How does a small protein grip a site that mixes exposed hydrophobic side chains with a loop rich in carboxylates? That is the challenge posed by this bacterial cupin type-2 domain-containing protein: a partner must cover the greasy patches while compensating nearby polar groups for the water they lose.

Target: MTSTPVRTLAEGRLLDQPWGRLTWLASRELGNSTTMTFGRVIIPAGQTNPRHRHPNCDEILHLLSGRIEHSLGGESFVLKPGDTISIPAGEWHNARALDEVDAEMVICFSSSDRETEFEGG

Starting minibinder, 74 residues: MSFEERARRADEALYEFVAELRRRGYDVRDVELEYYESGGILRAIAHLKVPVKVAALINRLLRSQGVRVVDFDL

A model of the two together, with the target as the first chain:
């Protein structure tokens, strides 16, 4: 019987979306966090994820490479590598990769069971 | 009501809703939910081969059944 606090990228839950790739690395479902969700996101050049919100948790997004236009409510912000945006619970948001390069980021949530709602639902 | 019973009832409501969407001409091909319970709340990961607008309608139905979706695999 082996148990380790380390989860490799290959052990993540991969979700290939029409707009990009999410890899979940920590959550209650994955069994390695009872308080947070953590993931890695790649948005290919020119792609945009749908506007959505998380009613039950805050989100921190940290951009590792590329550039994105990130909406937050009725505002929009351009992020460059190293930038961090804080997304309060319940705020509508999305990200668009500016079309010269793919965007890579990590995202962290203050719930291990983050809820997701799409705008227009 | 047990977790299993709540999931079953939610899944039945979803199935009926999907049938109605298909009757109205929506392209709803594959719908599969992975249910689990956390904090007394029925949660799901939704695998849906549907446009985002349809996923939003399905999510509203699921919330009315007490289901909180944590992820959409579109």

All structures and binding outcomes here are computed predictions, with no measurements behind them.

Problem: For binding to the target, is the V70I mutant predicted to be an upgrade or a downgrade?

Solution: Neither; a sideways move. Binder V70 sits in a loop against target D113 and R114, hydrogen-bonding to R114 through its backbone. Isoleucine keeps these contacts and adds a backbone hydrogen bond to target T116, without evident benefit. The starting sequence remains the working design.

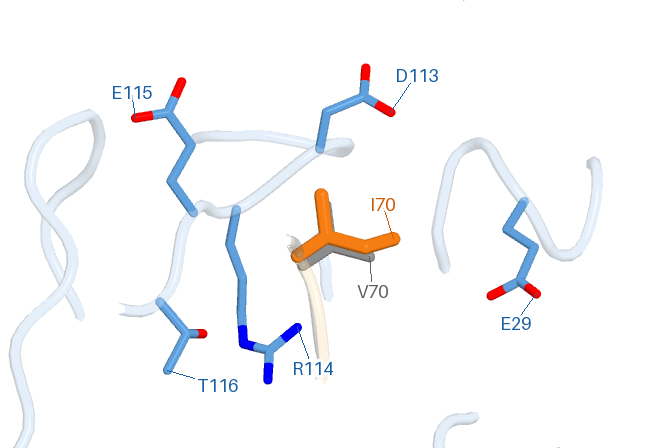
V70I, with the old side chain gray, the new one orange, and target residues including D113, R114 and T116 blue. Throughout, dashed lines are the polar contacts of just the one model drawn; a bond that most other predictions lack is treated as absent in the text.

Problem: Could E34Q/N59H/V69W weaken the interaction with the target?

Solution: Yes, it is predicted to weaken it greatly. In the working design, E34 on the first strand pairs with target R13, though near the like charge of target E29. Helical N59 and the backbone of loop residue V69 both hydrogen-bond to the target's T116 backbone. The mutant cannot be placed reliably. Tryptophan may crowd the backbone pairing, but no substitution is isolated.

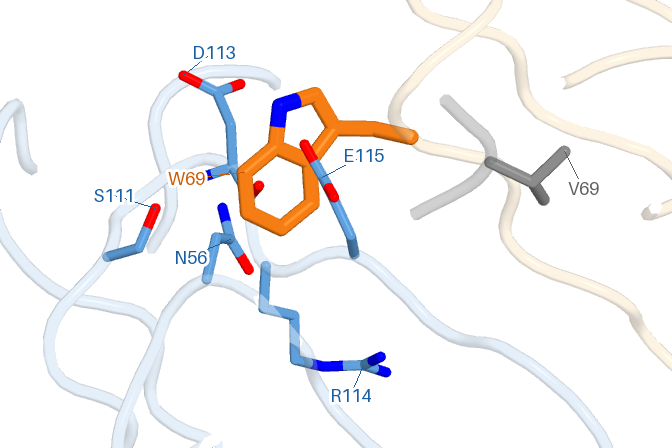
V69W laid onto the earlier pose, near target N56, D113, R114 and E115.

Problem: Is R43H/R60N/R68N an improvement over the working design in predicted binding?

Solution: No, it is a long step backward. Binder R43, on the second strand, contacts target D113 and forms a salt bridge with E115. Helical R60 rests on target G121, and loop residue R68 on target E115. No trustworthy arrangement emerges for the mutant, plausibly because so much positive charge is withdrawn from an acidic loop.

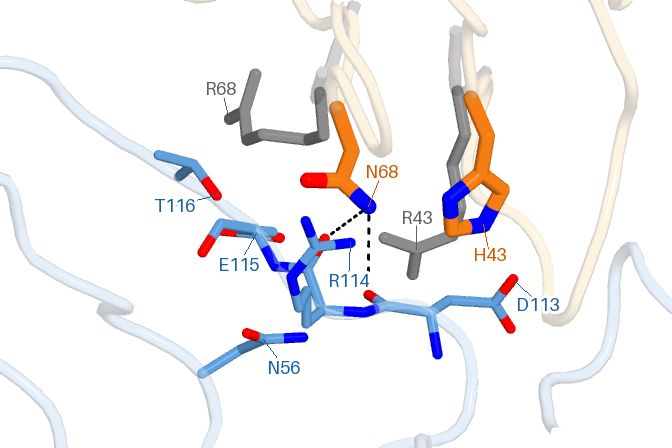
R68N and R43H beside target D113, R114, E115 and T116.

Problem: Assuming S38K were built, would it beat the working design at binding?

Solution: Probably not; it is expected to fall short. The small hydroxyl of binder S38, on the first strand, hydrogen-bonds to target R28 and D113. Lysine may be too long for that spot and repelled by R28, though its placement is too uncertain to tell.

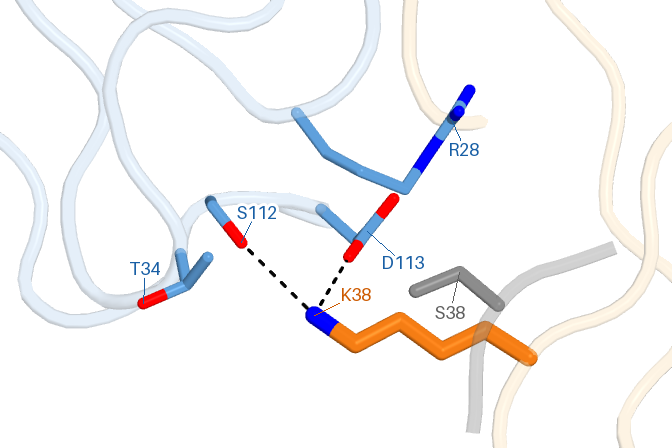
S38K near target R28, S112 and D113.

Problem: Is R43L/D71E/F72Y a predicted upgrade or downgrade for binding?

Solution: A large downgrade. Leucine cannot reproduce the salt bridge from binder R43 to target E115. On the binder's third strand, D71 originally meets target L15, W24 and R114, while F72 lies against target T116 and F118. Without a dependable model of the mutant, the lost charge, longer acid and added hydroxyl cannot be weighed separately.

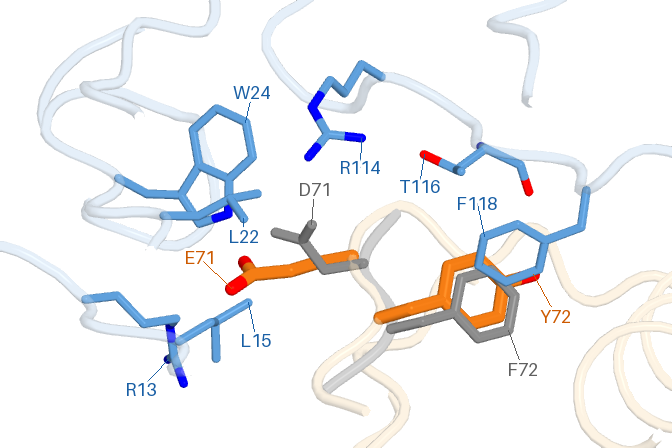
F72Y and D71E laid onto the earlier pose, among target L15, W24, R114 and F118.

Problem: Could R60L weaken the interaction?

Solution: Unlikely; predicted binding stays similar. Leucine on the binder's second helix touches target G121 just as arginine does, suggesting that this contact needs no charge. Elsewhere, binder V70 loses its packing against target D113 and R114. The substitution is not kept.

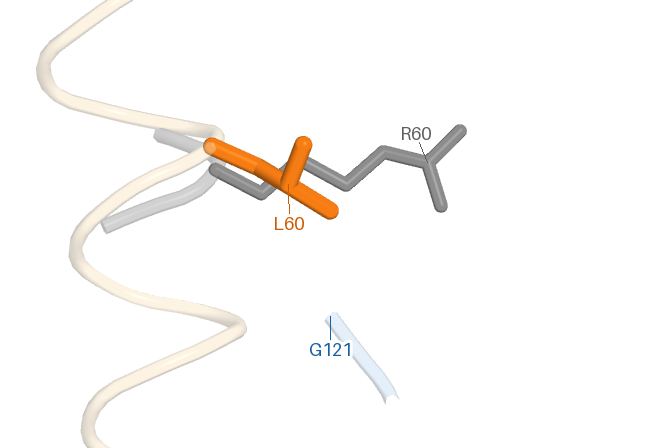
R60L beside target G121.

Problem: Does R43Q/A56E/L74Y improve on the working design's modelled binding?

Solution: No, it is a major step backward, and the bound arrangement is unresolved. Glutamine removes the charge that binder R43 offers target E115. Helical A56 grazes target F118 through G121, where a glutamate might be repelled by target E119. Terminal L74 leans on target P18, where tyrosine might fit poorly. Any of these could contribute.

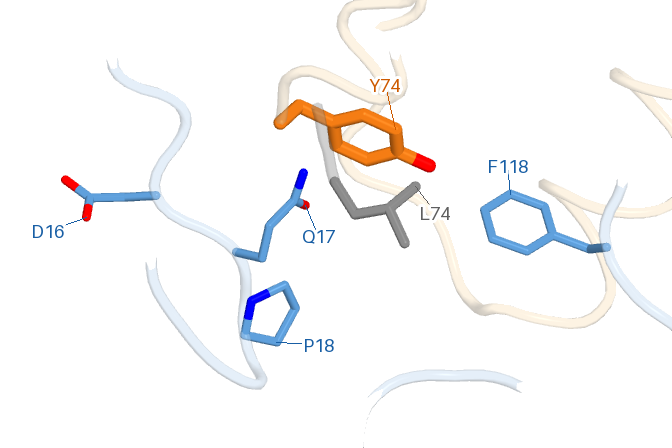
L74Y laid onto the earlier pose, near target Q17, P18 and F118.

Problem: If D71E were built, would it outdo the working design at binding?

Solution: Most likely, yes; it is predicted to bind better. Like aspartate, glutamate lies against target L15 and W24, hydrogen-bonds to W24 and forms a salt bridge with R114. Its extra methylene may let the carboxylate reach these partners more comfortably, although the contacts alone do not explain the gain. Indeed, binder R43 and N59 lose hydrogen bonds to the target backbone, and binder I45 comes away from target R13.

D71E joins the working design. The failure of R43L/D71E/F72Y therefore seems to stem from the other substitutions or from the combination.

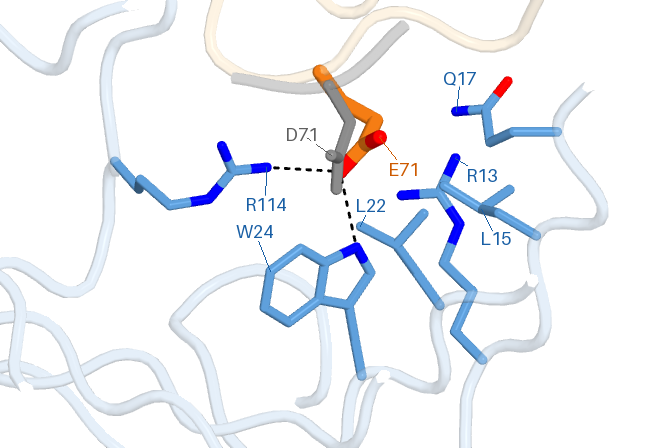
D71E among target L15, W24 and R114.

Problem: For predicted binding, is I45N/E71L/F72I an upgrade or a downgrade?

Solution: A steep downgrade. On the binder's strands, I45 touches target E29, E71 engages target W24 and R114, and F72 covers target T116 and F118. The mutant has no credible docked position. Leucine cannot make the glutamate's polar bonds and isoleucine lacks the aromatic face, but their shares of the loss, and asparagine's, are unknown.

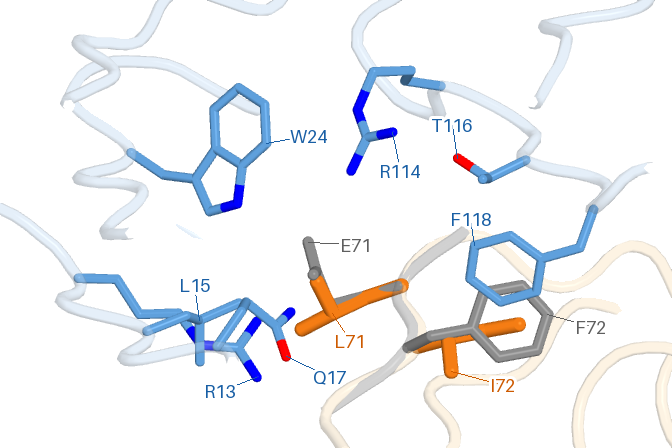
E71L and F72I laid onto the earlier pose, near target W24, R114, T116 and F118.

Problem: Could Y35I loosen the binder's hold on the target?

Solution: Unlikely; the hold is expected to stay similar. Neither side chain at this first-strand position makes lasting contact with the target. Binder E34 regains its salt bridge with target R13 to no clear advantage, and the working design keeps Y35.

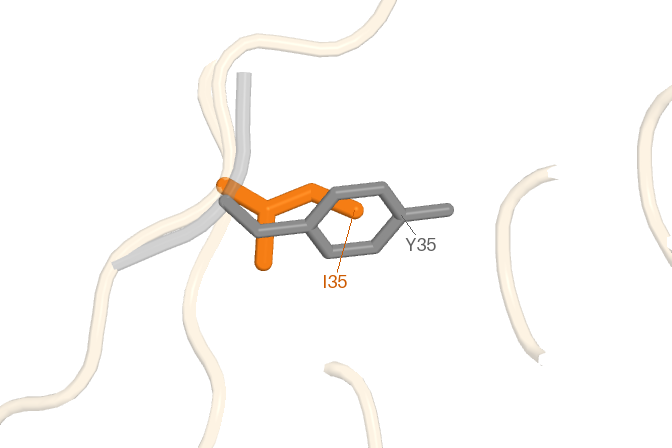
Y35I, with no target residue close enough to draw.

Problem: Is A56H/E71M/L74D an improvement in computed binding?

Solution: No, it is far worse, and where the mutant sits is uncertain. Methionine lacks the carboxylate that binder E71 presents to target W24 and R114. Histidine adds bulk near target F118, and aspartate replaces a leucine resting on target Q17 and P18. The result fits a need for an acid at position 71 without proving it.

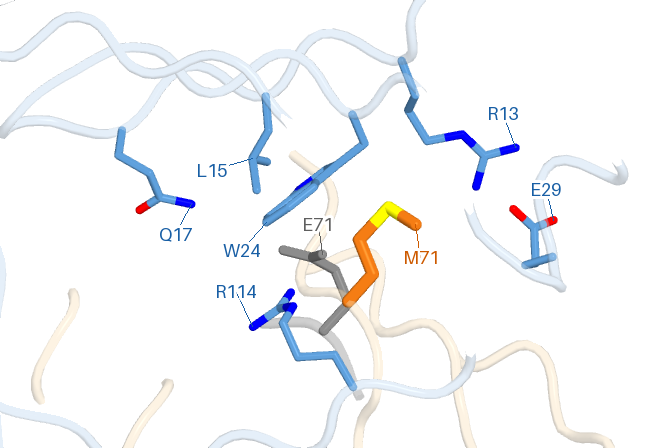
E71M near target L15, W24 and R114.

Problem: Assuming I41V/N59G/R60K were built, would it beat the working design at binding?

Solution: Most likely, yes, and by a wide predicted margin. Binder I41, on the second strand, only brushes target E115, and helical N59 only skims target T116 through F118. Their smaller replacements make no persistent contact. K60 keeps arginine's contact with target G121, while binder L74 newly reaches target F118. Trimming side chains may let the target loop settle better, but no single substitution can be credited. All three enter the working design alongside D71E.

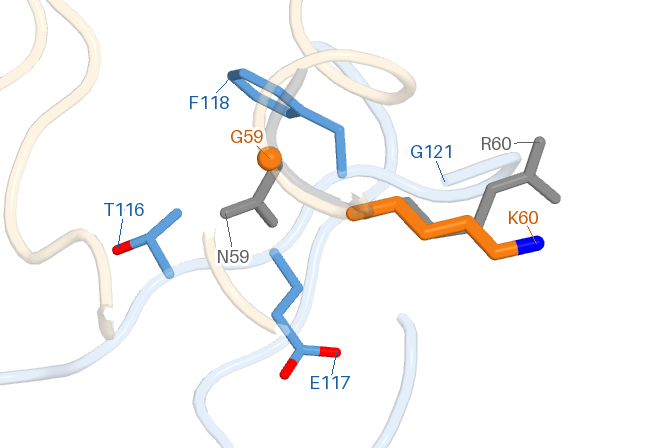
R60K and N59G beside target T116, E117, F118 and G121.

Problem: Is A55I/R63E/L74R an upgrade or a downgrade in expected binding?

Solution: A severe downgrade, with no reliable complex to inspect. On the binder's second helix, A55 sits against target F118 and R63 forms a salt bridge with target E117. Isoleucine may crowd the ring, and glutamate would face a like charge. Meanwhile, L74R brings charge to the nonpolar target residues P18 and F118.

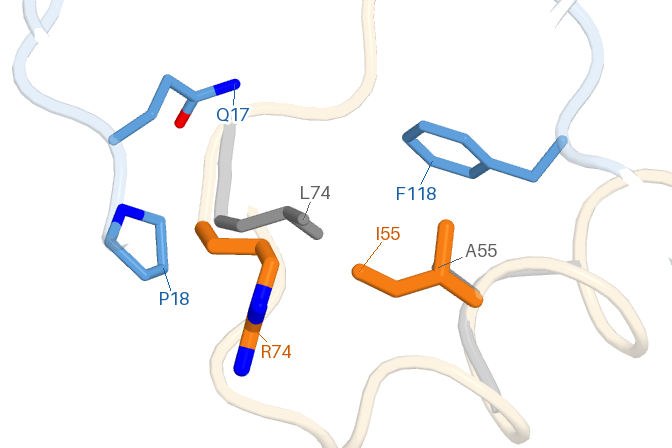
L74R and A55I laid onto the earlier pose, near target Q17, P18 and F118.

Problem: Could L74R alone weaken the interaction?

Solution: Yes, weaker binding is predicted. Arginine preserves the backbone hydrogen bond to target Q17 and still touches P18 and F118, but its charged tip probably suits those rings less well than leucine does. The loss is smaller than with A55I/R63E/L74R, suggesting that at least one helix substitution adds harm there.

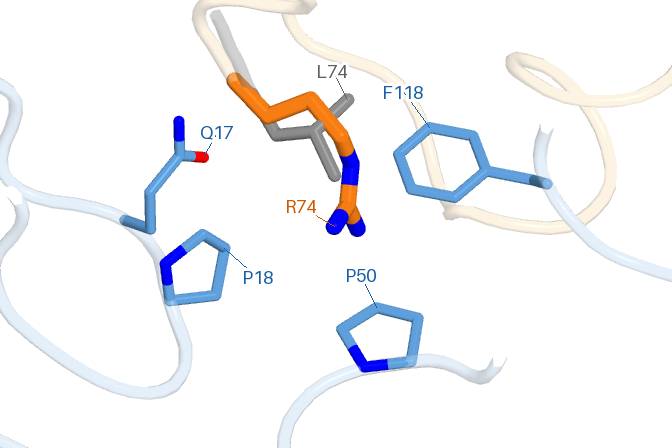
L74R among target Q17, P18, P50 and F118.

Problem: Is R68S a predicted improvement over the working design for binding?

Solution: No, it is a step backward. Serine in this binder loop still touches target E115 and even gains a hydrogen bond to it. That bond may be worth less than arginine's general attraction to the acidic surroundings.

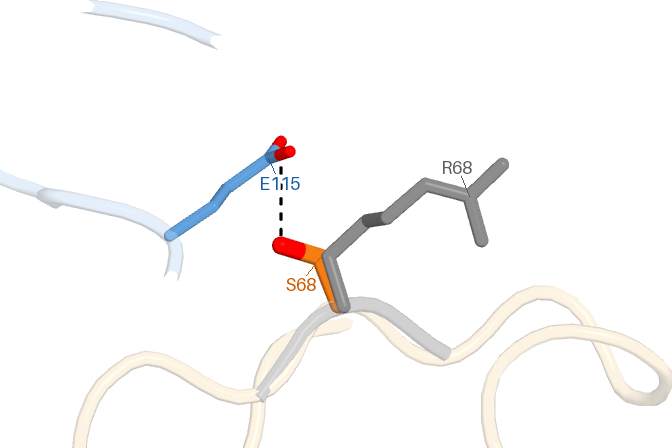
R68S beside target E115.

Problem: If D73M were made, would it bind better than the working design?

Solution: Probably not; it is predicted to fall short. Both side chains on the binder's third strand lie against target L15, so the contacts leave the loss unexplained. A hydrophobic neighbour does not guarantee that a hydrophobic substitution helps.

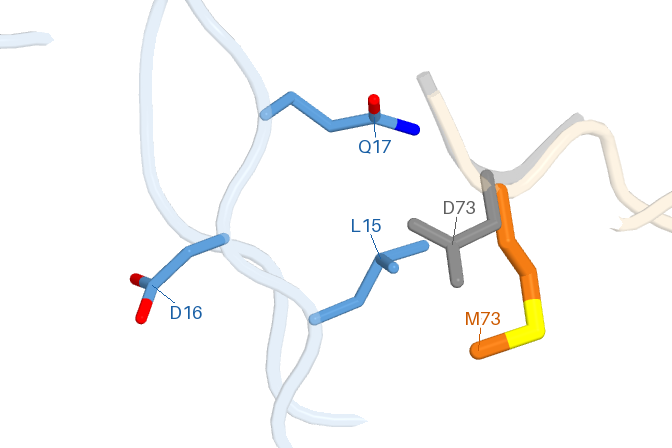
D73M near target L15, D16 and Q17.

The best design overall carries I41V/N59G/R60K/D71E and is predicted to bind far better than the start, with a confidently modelled interface.

Final sequence: MSFEERARRADEALYEFVAELRRRGYDVRDVELEYYESGGVLRAIAHLKVPVKVAALIGKLLRSQGVRVVEFDL

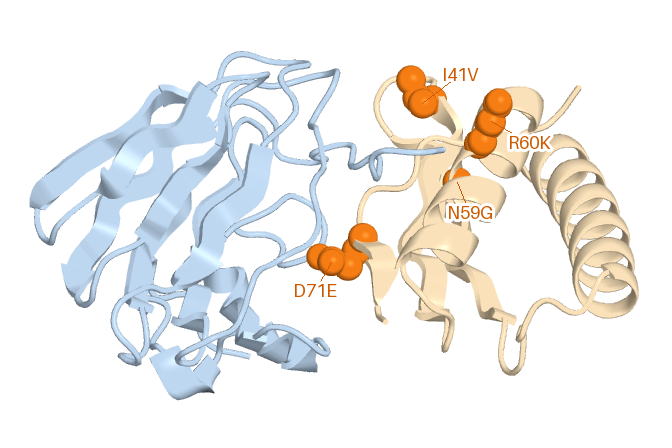
The final complex, with the target pale blue, the binder pale orange and the side chains that differ from the start as orange spheres.

The predictions favor a binder that meets the target's acidic loop with positive side chains at 43, 63 and 68, and with the hydroxyls of Y36 and S38 near target D113. At binder position 71 they prefer glutamate to aspartate for engaging target W24 and R114. Binder V52, A55, A56, F72 and L74 form a nonpolar cradle for target F118, while the backbone at 69, 70, 72 and 74 hydrogen-bonds to target R114, T116 and Q17. Binder V41, G59 and K60 are favored as a set.

The substitutions tried singly at binder positions 35, 60 and 70 make little predicted difference. The models disfavor lysine at 38, serine at 68, methionine at 73 and arginine at 74. They also caution against losing the charges at 43, 63 and 71 or altering F72, though that evidence comes only from combined substitutions.